# Reading a minibinder's interface with a bacteriocin

Let's begin with an arginine. It stands on a target helix beside a largely hydrophobic surface, offering both a positive charge to pair with and a long stem to lean on. The target is a lipid II-degrading bacteriocin from Pseudomonas typographi, possibly just one domain of it, and our binder has 74 residues. Every structure and outcome here comes from computer prediction, with no experiment behind it.

Target: MRGERAGKKANQISMYGTPTLTEELELSGNTFTIMKAYSHYLMGKGVPLTWRLENTGITPTVAKLPDLQRAISLAGTGITNIDINMAYDAGLDSSVAKYVIGNITIRAVGKIVRPESGPITFNGEIRAYNDLYDFDKSTHRSILTEAATTAGRLVGQRAKATPYEIQLPGAIQYHIPSNN

Starting binder: MKEEILKILDILVDKKIEQMNQVVLIMNIIKKKYGGKKHKDFLKKEEKKYMKIFMKNLFQAAALHIIYKEVEKQ

Folding the sequences together gives this model.
Amino acid sequence: MRGERAGKKANQISMYGTPTLTEELELSGNTFTIMKAYSHYLMGKGVPLTWRLENTGITPTVAKLPDLQRAISLAGTGITNIDINMAYDAGLDSSVAKYVIGNITIRAVGKIVRPESGPITFNGEIRAYNDLYDFDKSTHRSILTEAATTAGRLVGQRAKATPYEIQLPGAIQYHIPSNN
Amino acid sequence: MKEEILKILDILVDKKIEQMNQVVLIMNIIKKKYGGKKHKDFLKKEEKKYMKIFMKNLFQAAALHIIYKEVEKQ
């Protein structure tokens, strides 16, 4: 007769079920994403997570991409192919993205067309390099408030939390007519 | 006595961390079940509720860890 065993076994399975939470390996982009990323830091054993770029809430515009602006301004008449890496502050667009990925590296690939007359255009795509979630060594990752972030740093050190990669698949299509 | 106190504090911190993980498990289940647009208000309400539970356990774990470090120094 194992009523206590069933309860204890369910608790033990629930404790072992902690690793199975990491089988939910995709971030959604809602506010709970912050807690999921932090909990995975505590218990995910370094297994990578995926956050599709379209779900991060980032919206790179011309004003947010000075290296691309500079490339456009320097392009000569005709077609100029570009492939540039840029630091990007995800916090410009989304507090969820700020707290989970913070600063990332993006890659802009495309064509600048400068006609002899008429507006300059850029047509291309923006992708992101994978990001490393390391709550202890990051200045930008946080849990909503400074107090919670301080608590999270302490708890992460106690739990010997494991940094992990956030993979950012997808592309954002990026089209400039000049926006000034 | 010191070692016994530290052992108890470790157990308590581990329980708080487990509660945080249980919140994440619960929210994953709720999100899968009620993630459609017609349940947006319900999902948002549950996220707020479980965020409070998550934060409570986080602060309790941090406080217990601070106590652990003070006892360890004795």

That arginine is the target's Arg158, and it forms salt bridges with Asp10 and Asp14 on the binder's first helix. The second helix lies against the target's Ala148, Ala151 and Val155. We compare each design with the parent, the best so far. Edited residues are always the binder's, and the residues they touch are the target's.

## Ala62→Trp

In the second helix, Ala62 rests on Ala151. Putting tryptophan there gives a predicted loss. It reaches Leu154 as well, but the binder's Ile66 loses that residue and its Glu47 loses Phe32. The big ring probably crowds a close approach between helices.

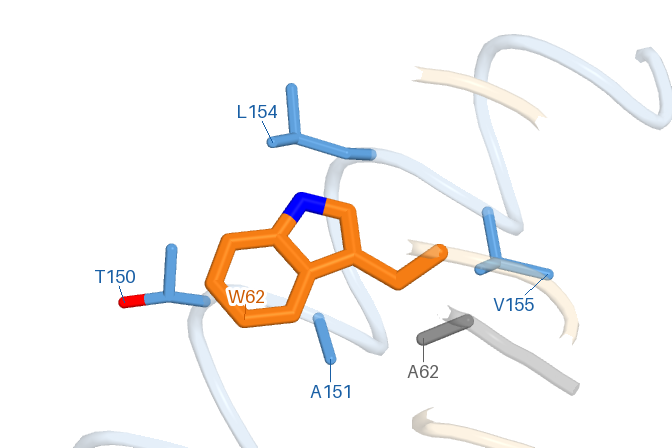
Ala62→Trp near target Ala151 and Leu154, with the old side chain gray, the new one orange and target residues blue. Here and below, any dashes link polar atoms that lie close in one sampled model; the discussion ignores those that don't recur across predictions.

## Glu18→Gln and Phe59→Arg

Glu18, in the first helix, grazes Met15, while Phe59, in the second, covers Ala147, Ala148 and Ala151. Predicted binding is about the same, and the parent stays. Gln18 has no lasting contact and Arg59 only brushes Ala151, so the contacts don't explain why the pair is tolerated.

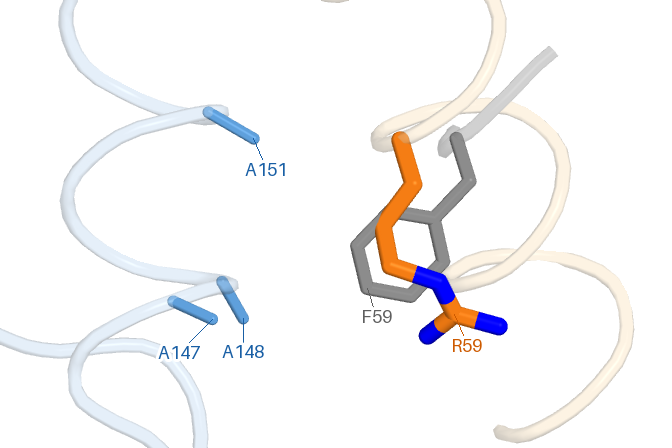
Phe59→Arg beside target Ala147, Ala148 and Ala151.

## Ile17→Lys and Ala61→Leu

These two positions, one on each helix, both touch Val155. The design is a poorer predicted binder. Leu61 keeps Val155, Lys17 moves to Met43, and the binder shifts, losing Arg158 contacts from its Asp10, Val13 and Asp14. Added charge or added bulk could be responsible.

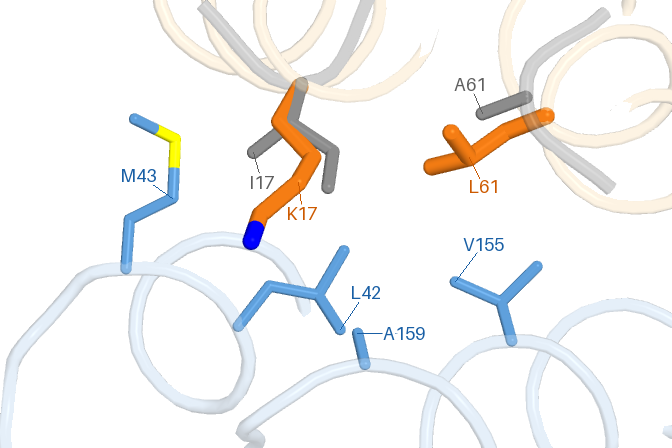
Ile17→Lys and Ala61→Leu near target Met43 and Val155.

## Leu58→Asn

Leu58 sits midway along the second helix, among Tyr38, Ala148, Ala151 and Val155. Asparagine is expected to hurt. It hydrogen-bonds to the backbone of Ala148, apparently a poor exchange for leucine's hydrophobic packing.

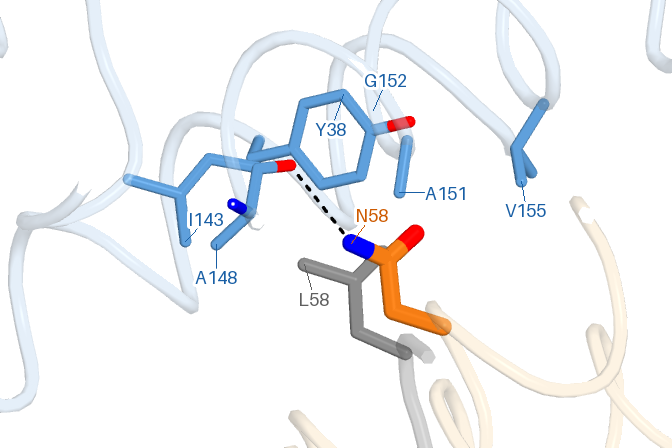
Leu58→Asn among target Tyr38, Ala148, Ala151 and Val155.

## Met20→Tyr and Glu47→Ile

Met20, in the first helix, leans on Tyr38. Glu47, in the second, hydrogen-bonds to Asn30 and touches Phe32. Together the edits bring a large predicted loss, and the binder can't be placed reliably. A bulky ring or the missing hydrogen-bonding group might be the cause.

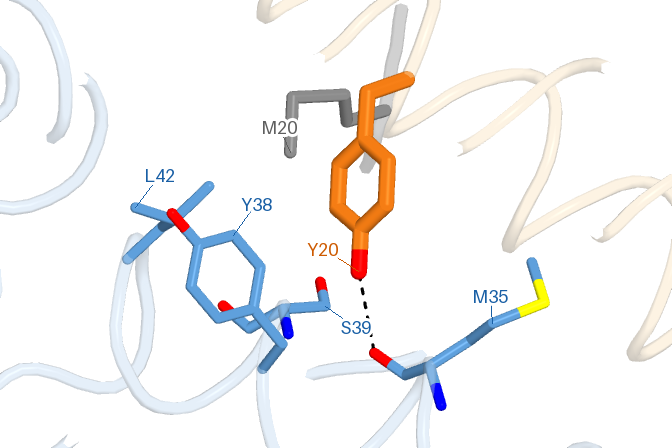
Met20→Tyr near target Met35, Tyr38 and Leu42.

## Asn28→Ser and Ala62→Ile

Asn28, in the first helix, lightly touches Glu24 and Lys36, and Ala62 lies on Ala151. This pair is predicted to destabilize the complex severely, leaving its arrangement uncertain. Crowding at 62 would agree with the tryptophan result, though we can't rule out the serine.

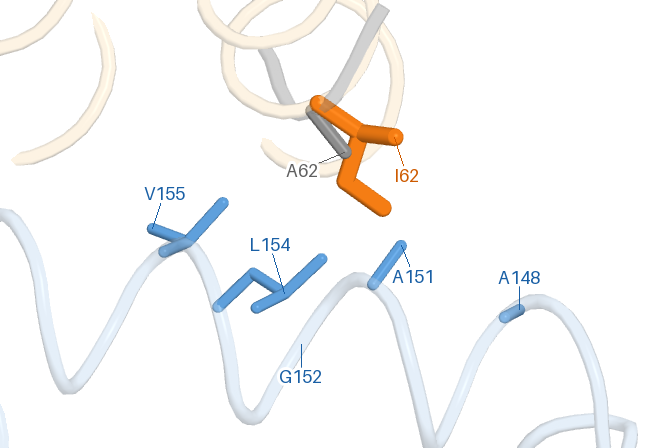
Ala62→Ile near target Ala151, Leu154 and Val155.

## Asp10→Glu and Ala61→Val

Asp10 holds Arg158 through a salt bridge and a backbone hydrogen bond, while Ala61 meets Val155. The edits look conservative, yet the predicted loss is large. Val61 keeps its partner, but the binder shifts and Glu10 hardly reaches Arg158. Keeping the charge evidently doesn't guarantee the salt bridge, although either edit could have caused the movement.

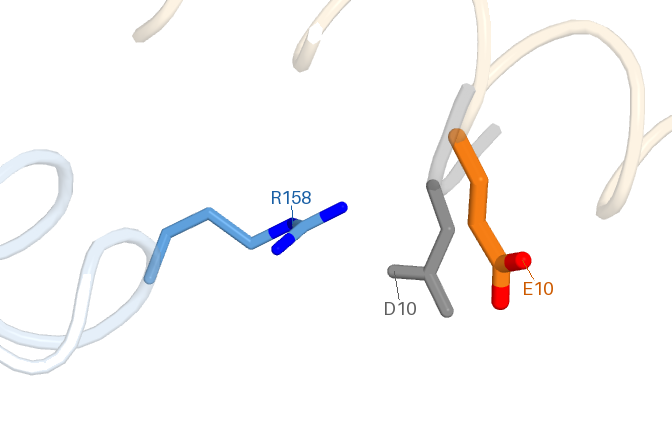
Asp10→Glu beside target Arg158.

## Leu58→Tyr

Now an aromatic ring replaces the leucine lying between Tyr38 and the helix bearing Ala148, Ala151 and Val155. We get a much poorer predicted binder. Tyr58 hydrogen-bonds to the backbone of Ala148 and Gly152 but lets go of Val155. The binder's Ala61 also loses Val155, and its Met55 loses Ile143. The ring probably doesn't fit without displacing its neighbors.

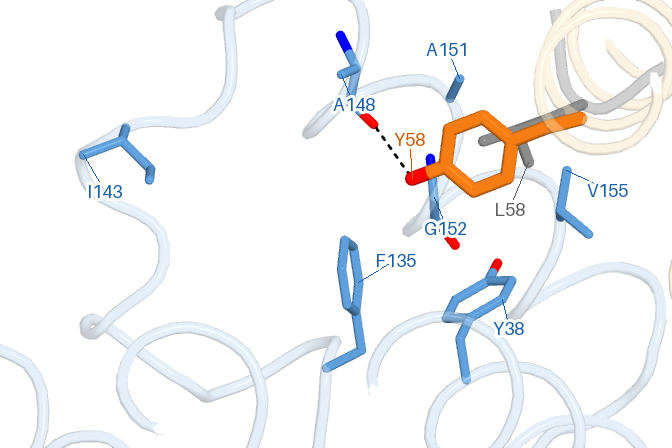
Leu58→Tyr among target Tyr38, Ala148, Gly152 and Val155.

## Leu58→Asp

The same leucine, with its nonpolar contacts to Tyr38, Ala148, Ala151 and Val155, becomes an acid. This is expected to hurt badly, and no dependable binding arrangement emerges. Burying a charge without a partner is costly, which may be why aspartate fares worse than asparagine.

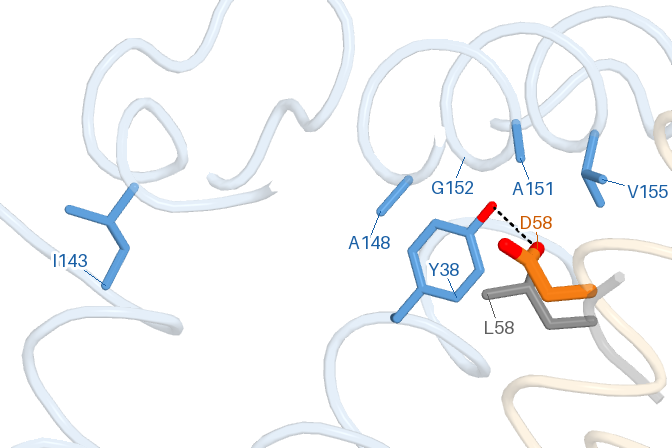
Leu58→Asp near target Tyr38, Ala148 and Ala151.

## Ala61→Gln

Here Ala61, resting on Val155, changes alone. The result is a large predicted loss. Gln61 still touches Val155, but the binder's Ile17 no longer does, and its Asp10 loses the backbone hydrogen bond to Arg158. Taken with the leucine and valine designs, this suggests there is little room at 61.

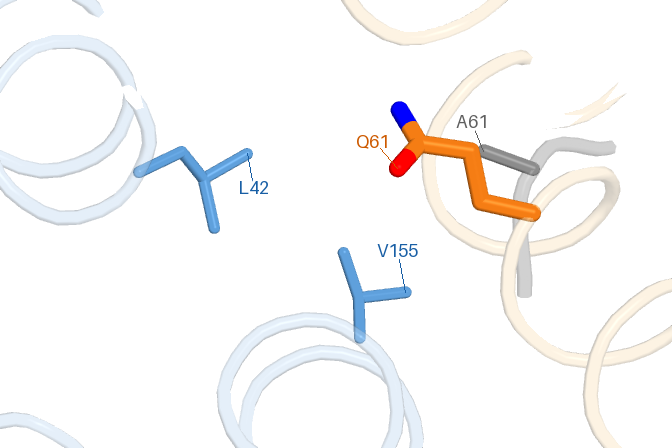
Ala61→Gln near target Leu42 and Val155.

## Glu18→Leu

Glu18 sits at the edge of the interface, just brushing Met15. Leucine gives a predicted gain, and this design becomes the parent. Leu18 only grazes Met43, so contacts explain little. A nonpolar side chain may suit that neighborhood, or leucine may favor the binder's helix.

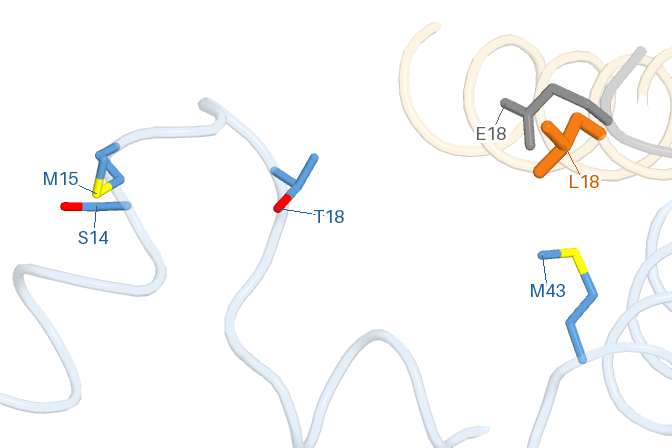
Glu18→Leu near target Met15 and Met43.

## Asp10→Ile

With Leu18 carried forward, we return to Asp10 and its salt bridge and backbone hydrogen bond to Arg158. Isoleucine is predicted to destabilize the complex. It lies against the arginine but makes neither bond, so packing alone seems not to replace them.

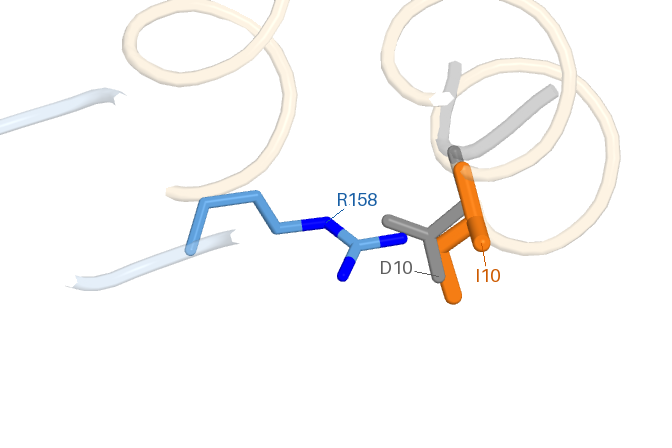
Asp10→Ile beside target Arg158.

## Gln22→Lys and Asn28→Glu

Both are in the first helix, where Gln22 has no regular partner and Asn28 skims Glu24. Predicted binding holds level, so neither edit is kept. Lys22 stays clear of the target, while Glu28 touches Phe32 and forms a salt bridge with Lys36. Competition from water may limit what that bridge is worth.

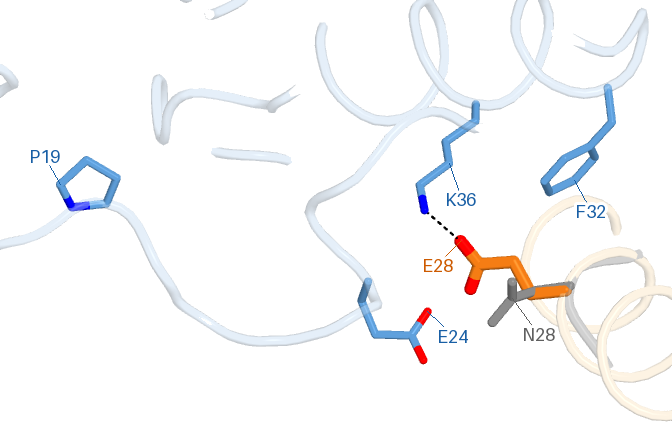
Asn28→Glu near target Glu24, Phe32 and Lys36.

## Asn21→Arg and Asn28→Glu

In this parent, Asn21 of the first helix hydrogen-bonds to Ser39 and touches Met43, and Asn28 still skims Glu24. The prediction is essentially unchanged, and the parent stays. Arg21 keeps Met43 but gives up the hydrogen bond, while Glu28 again pairs with Lys36. These may offset each other, or both may matter little.

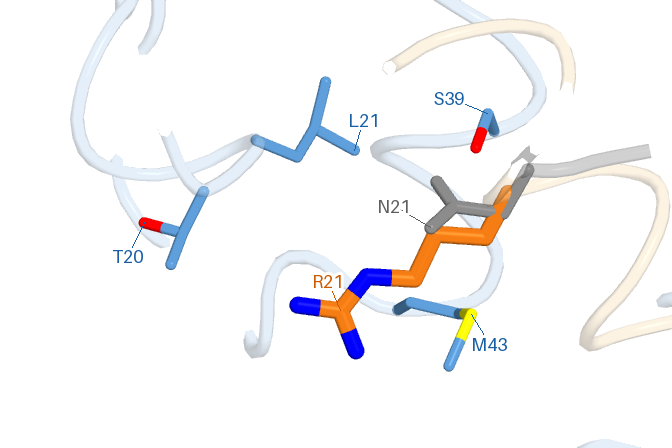
Asn21→Arg near target Ser39 and Met43.

## Leu58→Thr and His65→Asn

Leu58 now contacts Tyr38, Ala151 and Val155, and His65, farther along the second helix, lies on Leu154 and Arg158. A large predicted loss follows, with no trustworthy placement of the binder. A short, polar threonine fits the pattern of trouble at 58, but Asn65 may contribute.

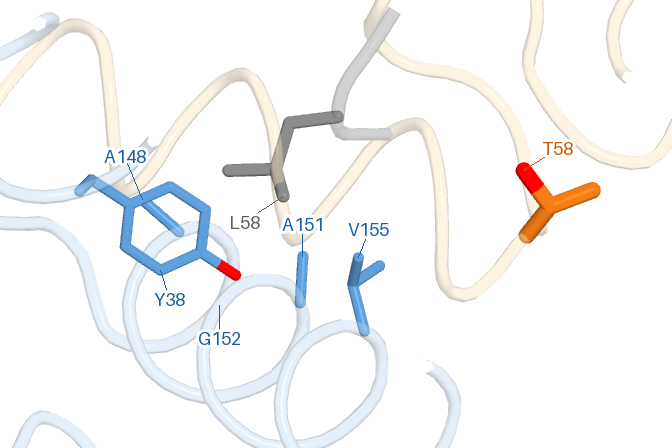
Leu58→Thr, laid onto the parent's pose, near target Tyr38, Ala151 and Val155.

## Leu25→Lys and His65→Tyr

Leu25, in the first helix, has no persistent contact in this parent, while His65 touches Leu154 and Arg158. The design is neither a better nor a poorer predicted binder, and we keep the parent. Lys25 finds no partner and Tyr65 retains both of histidine's, so one ring seems able to stand in for the other.

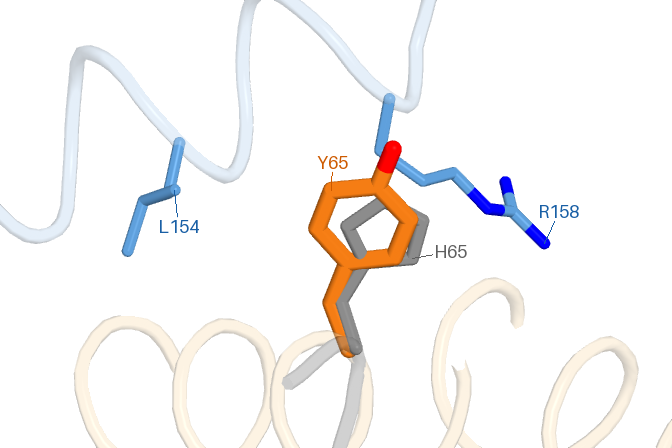
His65→Tyr beside target Leu154 and Arg158.

## Asn28→Glu and Lys31→Tyr

Asn28 brushes Glu24, and Lys31, a helical turn later, rests on Asn30. This pair is expected to help, and it becomes the parent. Glu28 forms its salt bridge with Lys36, and Tyr31 touches both Asn30 and Phe32. The binder's Met51 also gains Phe32, while its Phe54 loses Tyr38. Since the other Glu28 designs brought no gain, aromatic packing is a plausible explanation, but Tyr31 is never tested alone.

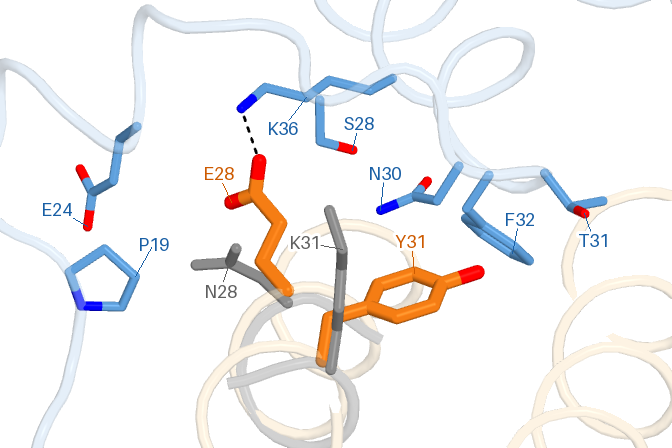
Asn28→Glu and Lys31→Tyr near target Asn30, Phe32 and Lys36.

## What the target wants

The best design carries Glu18→Leu, Asn28→Glu and Lys31→Tyr. It is a far better predicted binder than the start, with a confidently modelled interface.

Final binder: MKEEILKILDILVDKKILQMNQVVLIMEIIYKKYGGKKHKDFLKKEEKKYMKIFMKNLFQAAALHIIYKEVEKQ

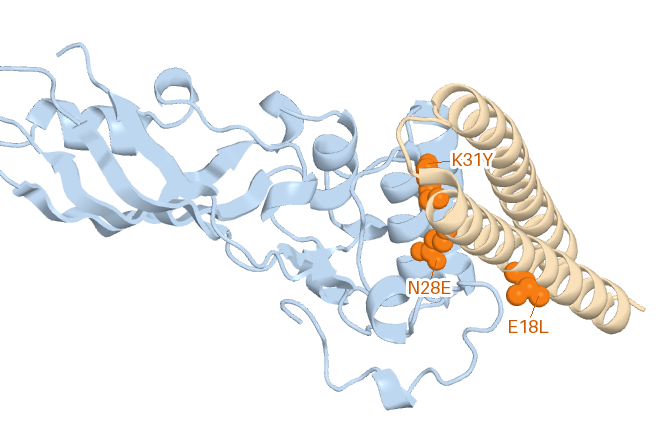
The final complex, with the target pale blue, the binder pale orange and side chains that differ from the start as orange spheres.

The predictions favor a snug hydrophobic center. Binder position 58 wants leucine against the target's Tyr38, Ala148, Ala151 and Val155, and the polar, charged and aromatic replacements all fare worse. Positions 61 and 62 favor alanine, facing the target's Val155 and Ala151. The binder's Ile17, Met20, Val24, Met51 and Met55 extend this nonpolar surface, though none is tested alone.

At one end, the predictions favor aspartate at binder position 10, joining Asp14 on the target's Arg158, with histidine or tyrosine nearby at 65. At the other, they favor Tyr31 against the target's Phe32, together with Glu28 pairing with its Lys36. Along the edge, position 18 prefers leucine to glutamate.

What the predictions warn against is adding bulk where the helices meet closely, removing the acid that faces the arginine, and trading hydrophobic packing at the center for a hydrogen bond.